Mutations in a nanobody designed against a Sphingobium PqqD family chaperone

The target was the HPr-rel-A system PqqD family peptide chaperone from an unclassified Sphingobium: MTVPTRYRAAPATDLIVRALDDITLIYHRPSSQTHMVASPVPEILDALRTTPLTAPLPEREGPGVGSERSEPPAHATQTPAQILTTLSTHFDLGDPATARPVIAAHLEEMVALGLIHRA

The starting nanobody, numbered sequentially along its chain: QVQLQESGGGLVQAGGSLRLSCAASGSTLFIYKMGWYRQAPGKEREFVATISWGGRTKYADSVKGRFTISRDNAKNTVYLQMNSLKPEDTAVYYCAVFTLPRGGGYEESEYWGQGTQVTVSS

Folding the sequences together gives this model.
């Protein structure tokens, strides 16, 4: 049994996002490239940037160590199944068996573009 | 490389209904939006309705409440249910499909059907 791949959004400072009608423009600062994307890409990014249903791990208290040992909650990792569940609360994606491979393919292409990272 | 097969047009009396279908095949890219446009004689092509992969719909004001767009993602097929048809709905209706690479890209591509005639007699 394999462990499902987990994904994390690129840091918010890496991306400049401008939503148009059905197209969203994303400028990726590290590559200096602009990408045209459509649903479900912006919604996948939003899903990865929100806190998961479980609370983030608490920071340990102590002089100067809390911020160095934790990542911001906006980088919490999620599996394709968790992402699909989140998208389904906002959209009628139809049959999950049809939607799941579409989401999985989008995630890998977004990794290739640097919009998200494998955890 | 995308092939579109439209069906469902025809002649109908005012107040009647028609259902248009358009099946897309052969796309290697993600079809993020599908829709219908129409062109009456002597007029420019106009927007009728679109639907995104996730089901978000948009309609021209002239058809809201009478037309319903839907899509079957497993079949890559878009439908337009047209109710309460009026003579001013008479036009050639074109299916449109809009693609991008999954994850995003630099080029949007759009593909158009050959059109299907809808004629509404008074």
């Amino acid at each position: 049994m394999t462990v499902p791949t987990r994904y994390r959004a690129a840091p918010a400072t890496d991306l400049i996002v401008r939503a148009l009608d059905d197209i969203t423009l994303i400028y990726h600062r590290p590559s200096s490239q602009t990408h045209m994307v459509a649903s479900p890409v912006p919604e996948i990014l939003d899903a990865l940037r929100t806190t998961p249903l479980t609370a983030p791990l608490p920071e340990r208290e102590g002089p100067g160590v809390g911020s160095e040992r934790s990542e911001p909650p906006a980088h919490a990792t999620q599996t394709p199944a968790q992402i699909l569940t989140t998208l389904s609360t906002h959209f009628d994606l139809g049959d999950p068996a049809t939607a799941r491979p579409v989401i999985a393919a989008h995630l890998e292409e977004m990794v290739a573009l640097g919009l998200i990272h494998r955890a | 490389q995308v092939q579109l097969q439209e069906s469902g047009g025809g002649l109908v009396q005012a107040g009647g209904s028609l259902r248009l279908s358009c099946a897309a095949s052969g796309s290697t890219l993600f079809i993020y939006k599908m829709g219908w446009y129409r062109q009456a004689p002597g007029k420019e092509r106009e927007f009728v309705a679109t639907i995104s992969w996730g089901g978000r719909t948009k309609y021209a004001d002239s058809v809201k409440g009478r037309f319903t767009i839907s899509r079957d993602n497993a079949k890559n097929t878009v439908y337009l249910q047209m109710n309460s048809l009026k003579p001013e709905d008479t036009a050639v209706y074109y299916c449109a499909v809009f693609t991008l690479p999954r994850g995003g890209g630099y080029e949007e591509s759009e593909y158009w059907g050959q059109g299907t005639q809808v004629t509404v007699s008074s």

Every structure and binding outcome described here was predicted, and none was measured.

1. With Y32->D and G55->N, the first mutant was expected to be a far weaker binder than the starting design, which remained the incumbent. In CDR1, Y32 had rested against target I23 and A38, while G55 in CDR2 only grazed target D92. The mutant could not be placed reliably. Putting a carboxylate beside a hydrophobic patch was a plausible cause, though the two mutations were not separated.

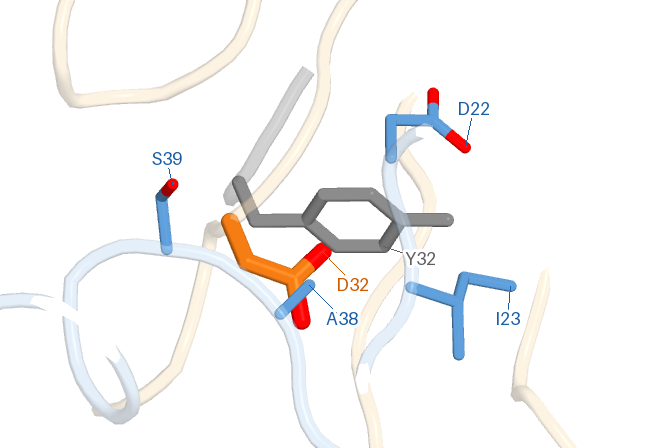
Binder Y32->D, with the old side chain in gray, the new one in orange and target D22, I23, A38 and S39 in blue. Throughout, dashed lines are the polar contacts of just the one model drawn; the text follows the consensus of the predictions, so the two can differ.

2. K33->Q with W53->M was also expected to give a much weaker binder. The nanobody's K33 had formed a salt bridge with target D22, and W53 had lain against a hydrophobic cluster of target P40, L93, A99, V102 and I103. No convincing binding mode remained. Glutamine lacks the charge and methionine the broad ring, so either loss could have been responsible.

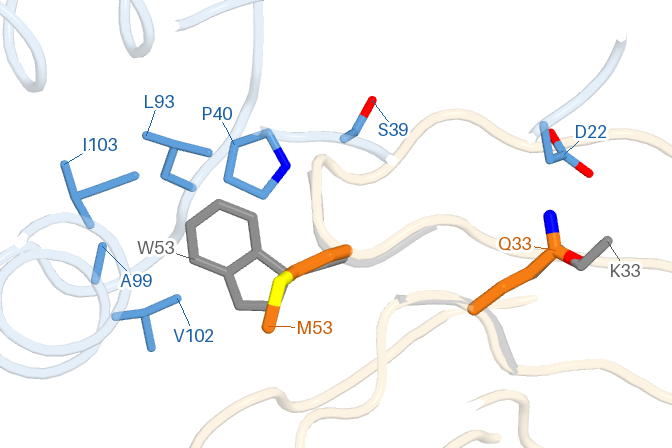
Binder W53->M and K33->Q, overlaid on the incumbent's pose near target D22, P40, L93 and V102.

3. Combining K33->Y, R56->L and R102->L made for a far weaker expected binder. The mutations removed the charges that had paired K33 with target D22 and R56 with target E43, along with the CDR3 arginine lying along target A105, H106 and E109. The mutant's position was uncertain, but stripping positive charge from a face that met so many acidic residues probably hurt.

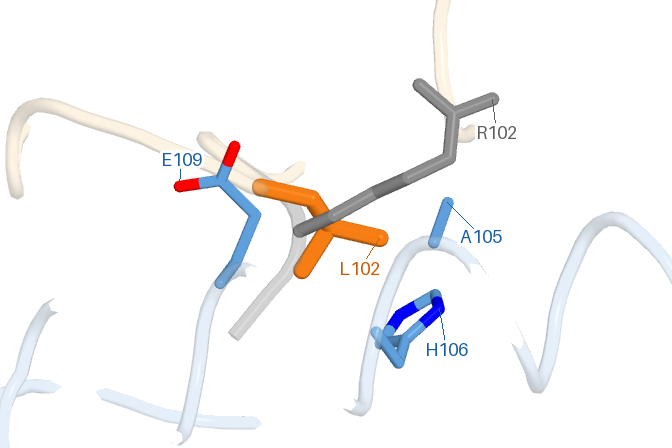
Binder R102->L, superimposed on the incumbent's pose beside target A105, H106 and E109.

4. The mutant carrying Y32->F, W53->Y and G104->P was predicted to be a much weaker binder. Both aromatic positions stayed aromatic, and G104 had merely brushed target M36, V37 and L113, yet no dependable complex emerged. The old contacts did not explain so large a drop. Proline may have restricted a CDR3 backbone that needed glycine's freedom.

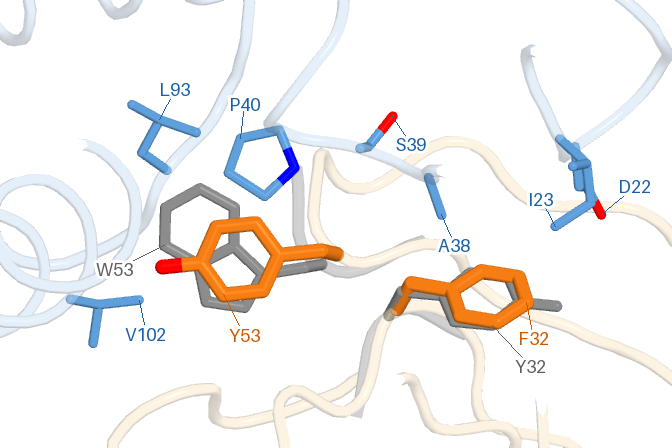
Binder W53->Y and Y32->F, with target I23, A38, P40, L93 and V102.

5. A weaker binder was expected from F30->H, K33->E and G105->D. F30 had touched target P40, V102 and H106, whereas the histidine hydrogen-bonded to target E109. The new glutamate put like charge beside target D22, and binder position 105 lost its backbone hydrogen bond to target M36. The nanobody shifted, bringing its L29 onto the target helix around H106 and breaking the salt bridge from its K58 to target D21. Charge repulsion probably contributed.

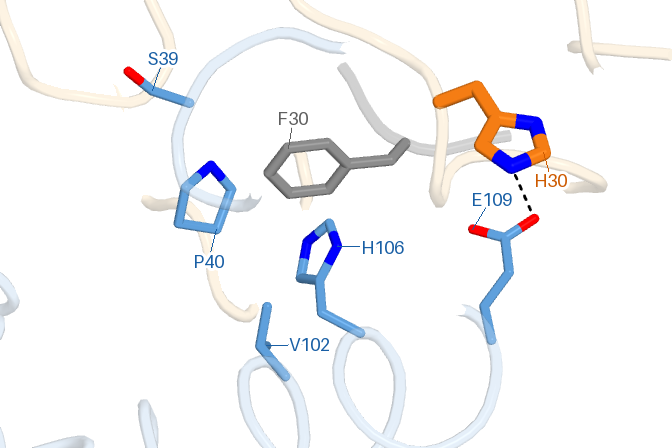
Binder F30->H among target P40, V102, H106 and E109.

6. K33->T, G105->D and Y106->K together were expected to make a far weaker binder. Threonine could not preserve the salt bridge to target D22, and aspartate again replaced the glycine whose backbone paired with target M36. Binder Y106 had only skimmed target residues 33 to 36, so the first two mutations seemed likelier causes, although there was no trustworthy pose to check.

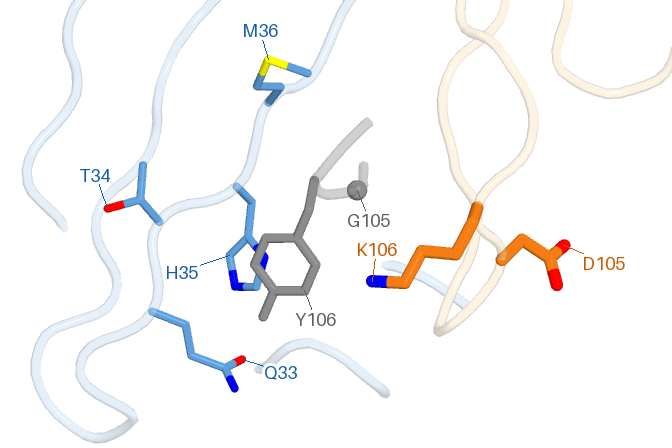
Binder Y106->K and G105->D, laid onto the incumbent's pose next to target Q33, T34, H35 and M36.

7. With G54->I and G103->T, the nanobody was expected to be a stronger binder, and this mutant became the incumbent. G54 had offered a backbone hydrogen bond to target D92; isoleucine instead nestled against target S39, P40, E43, F91 and L93. G103 had made only glancing contacts, while threonine hydrogen-bonded to target E109 through both backbone and side chain and touched target A112. The pose shifted, with binder F30 leaving target P40 and V102 for A105, and binder L29 picking up target V102. Both new side chains appeared to fill unused space, and neither could be credited alone.

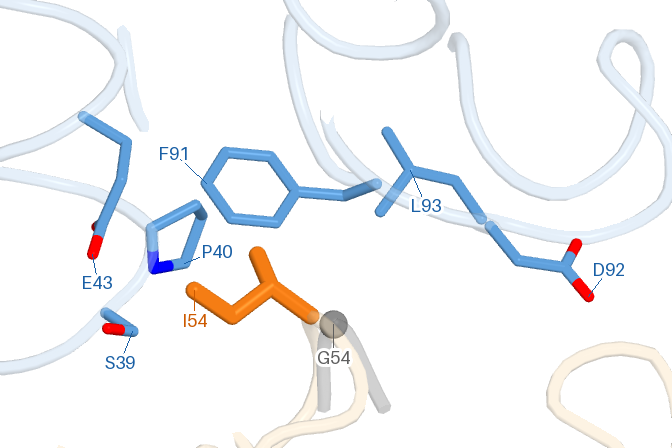
Binder G54->I with target S39, P40, E43, F91, D92 and L93.

8. L100->A and T103->I left the expected binding about the same, so the incumbent stayed. Alanine gave up most of the leucine's packing against target V37 and A38. Isoleucine lost the hydroxyl's hydrogen bond to target E109 but kept the backbone one, and reached target L113 as well as A112. Either the lost contacts mattered little or the added packing offset them.

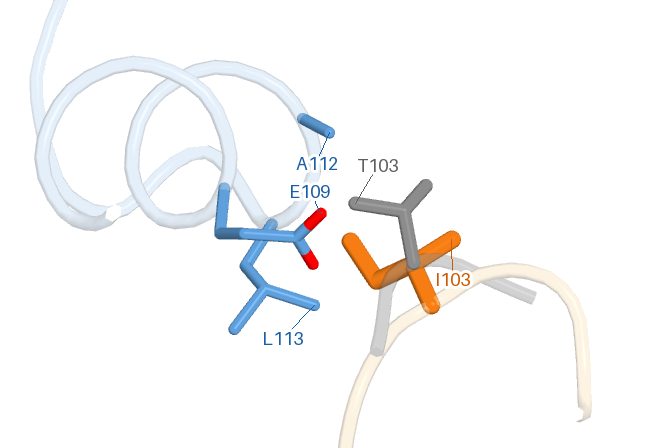
Binder T103->I beside target E109, A112 and L113.

9. The L29->A, E108->S mutant was expected to be neither a stronger nor a weaker binder, and was not kept. Shortening L29 removed its contact with target V102, but binder F30 returned to target P40 and V102, perhaps compensating. Binder position 108 hardly met target M36 with either side chain. Binder R56 gained a hydrogen bond to target S39, while binder T103 lost its side-chain bond to target E109.

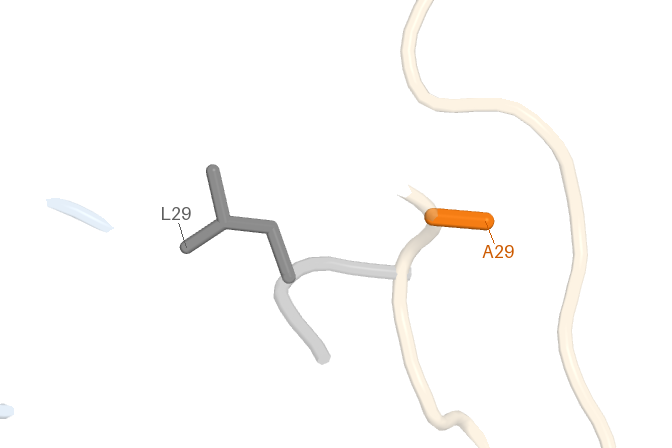
Binder L29->A, with the incumbent laid onto the new pose and no target residue near enough to draw.

10. W53->F and the reversion I54->G were predicted to yield a far weaker binder. These neighbours had together covered the target surface from P40 and F91 to V102 and I103, and without them the nanobody found no well-defined placement. The starting design had docked with glycine at 54, so shrinking the adjacent ring at the same time probably added to the damage.

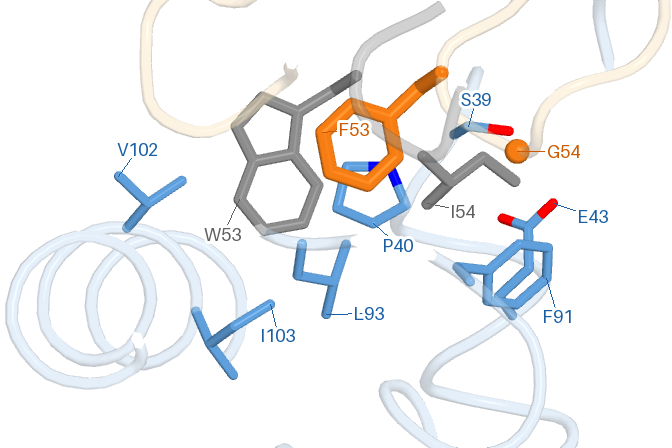
Binder W53->F and I54->G facing target P40, E43, F91, L93 and V102.

11. After F30->W and Y32->A, the expectation was a weaker binder. Tryptophan met the same target residues as phenylalanine, A105, H106 and E109, so its extra bulk found no new partner. Alanine kept only a faint touch on target A38 and S39, where tyrosine had leaned on A38. That lost packing was the more visible explanation.

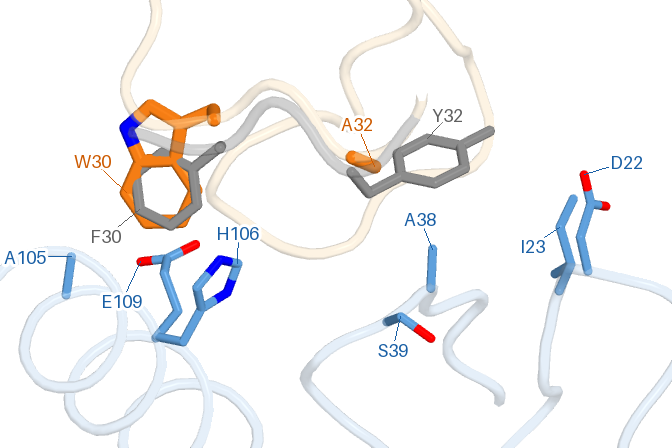
Binder F30->W and Y32->A, with target A38, S39, A105, H106 and E109.

12. Y32->R, I54->F and R56->L produced what was expected to be a much weaker binder. Locally, the arginine looked reasonable, pairing with target D22 and touching I23, and the phenylalanine kept the isoleucine's partners. However, leucine gave up the salt bridge to target E43, and the nanobody moved, pulling its F30 off target A105 and H106. The new side chains may have fitted only at the expense of the wider interface.

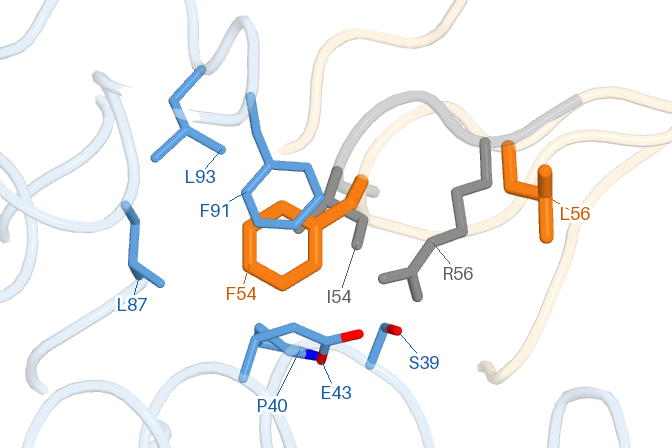
Binder I54->F and R56->L near target S39, P40, E43, F91 and L93.

13. For I54->Y with T103->I, a far weaker binder was again expected. Tyrosine hydrogen-bonded to target S39 and E43 but lost the packing against P40 and L93. The pose changed, binder R56 parted from target E43, and binder I103 lacked the backbone hydrogen bond to target E109. Since T103->I had been tolerated in mutant 8, suspicion fell on the tyrosine, whose ring, like phenylalanine's, may have been too large here.

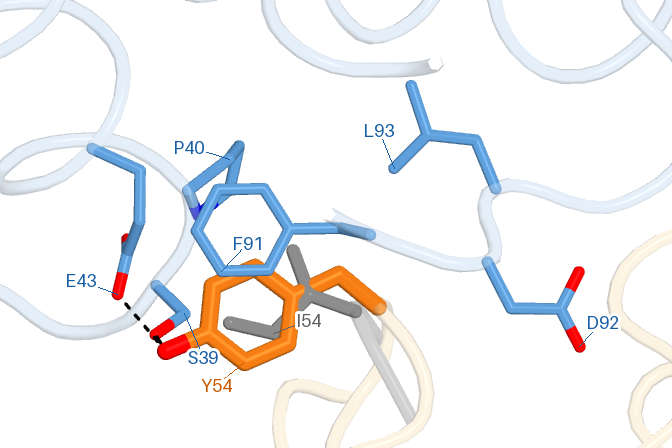
Binder I54->Y against target S39, P40, E43, F91 and L93.

14. The mutant with W53->Y, R102->P and Y106->G was expected to be a stronger binder and replaced the incumbent. Tyrosine held on to target P40, L93 and V102, though not A99 or I103. Proline settled against target E109, which the arginine had by then scarcely reached, and glycine replaced a tyrosine with no consistent partner. Binder T103 gained packing against target E109 and L113, while binder I54 lost target L93 and binder R56 lost its salt bridge. Proline may have shaped CDR3 to suit the helix, but no mutation was tested alone. Evidently tyrosine at 53, also present in mutant 4, was acceptable in this setting.

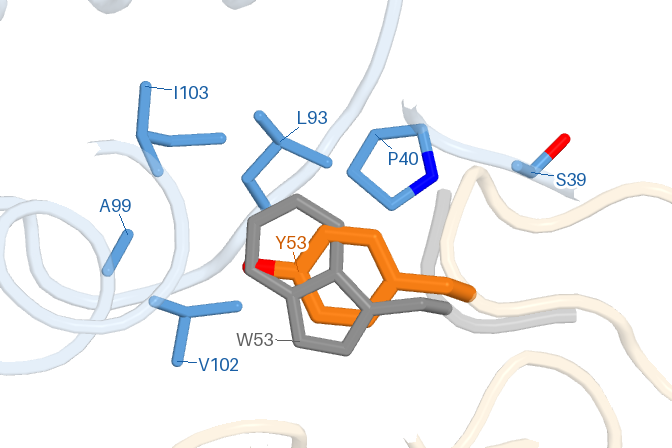
Binder W53->Y with target P40, L93, A99, V102 and I103.

15. F30->Y and Y53->K were expected to make the nanobody a much weaker binder. The new tyrosine hydrogen-bonded to target E109, while binder T103 lost its hydrogen bonds to that residue, suggesting competition. Lysine kept target P40 and hydrogen-bonded to target H106, but let go of L93 and V102. A charged, flexible chain was probably a poor substitute for a ring on that hydrophobic patch.

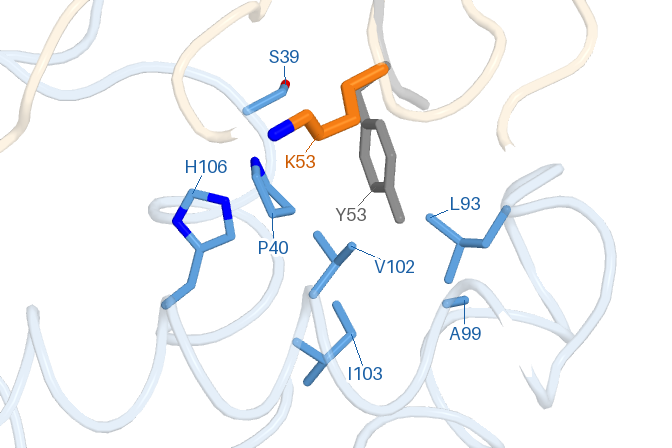
Binder Y53->K near target P40, L93, V102 and H106.

The best design was mutant 14, which carried W53->Y, G54->I, R102->P, G103->T and Y106->G and was expected to be a far stronger binder than the starting nanobody: QVQLQESGGGLVQAGGSLRLSCAASGSTLFIYKMGWYRQAPGKEREFVATISYIGRTKYADSVKGRFTISRDNAKNTVYLQMNSLKPEDTAVYYCAVFTLPPTGGGEESEYWGQGTQVTVSS

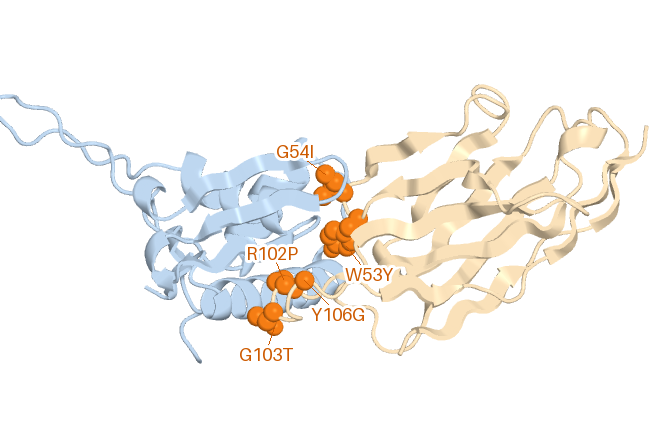
The final complex, with the target in pale blue, the binder in pale orange and the side chains changed from the start as orange spheres.

The predictions favored a binder that covered the target's hydrophobic surface around P40, F91, L93 and V102 with CDR2, using tryptophan or tyrosine at 53 and isoleucine at 54. They also favored lysines at binder positions 33 and 58, opposite target D21 and D22, and binder Y32 against target I23 and A38. Along the target helix from A105 to L113, the preferred arrangement was binder F30 together with P102 and a small branched residue at 103, whose backbone hydrogen bond to target E109 seemed to matter more than its hydroxyl. Binder L29, L100 and E108 looked more forgiving, and the best design managed without the R56 salt bridge.

The predictions disfavored every mutant that replaced binder K33 or Y32, put an aromatic ring at 54, put methionine, phenylalanine or lysine at 53, or replaced the glycines at 104 and 105. Because these mutations always came with others, each is a warning and not an isolated effect. New hydrogen bonds or salt bridges did not improve predicted binding in the mutants that made them while losing K33's charge or adding a ring at 54, so any local gain is best weighed against what it displaces.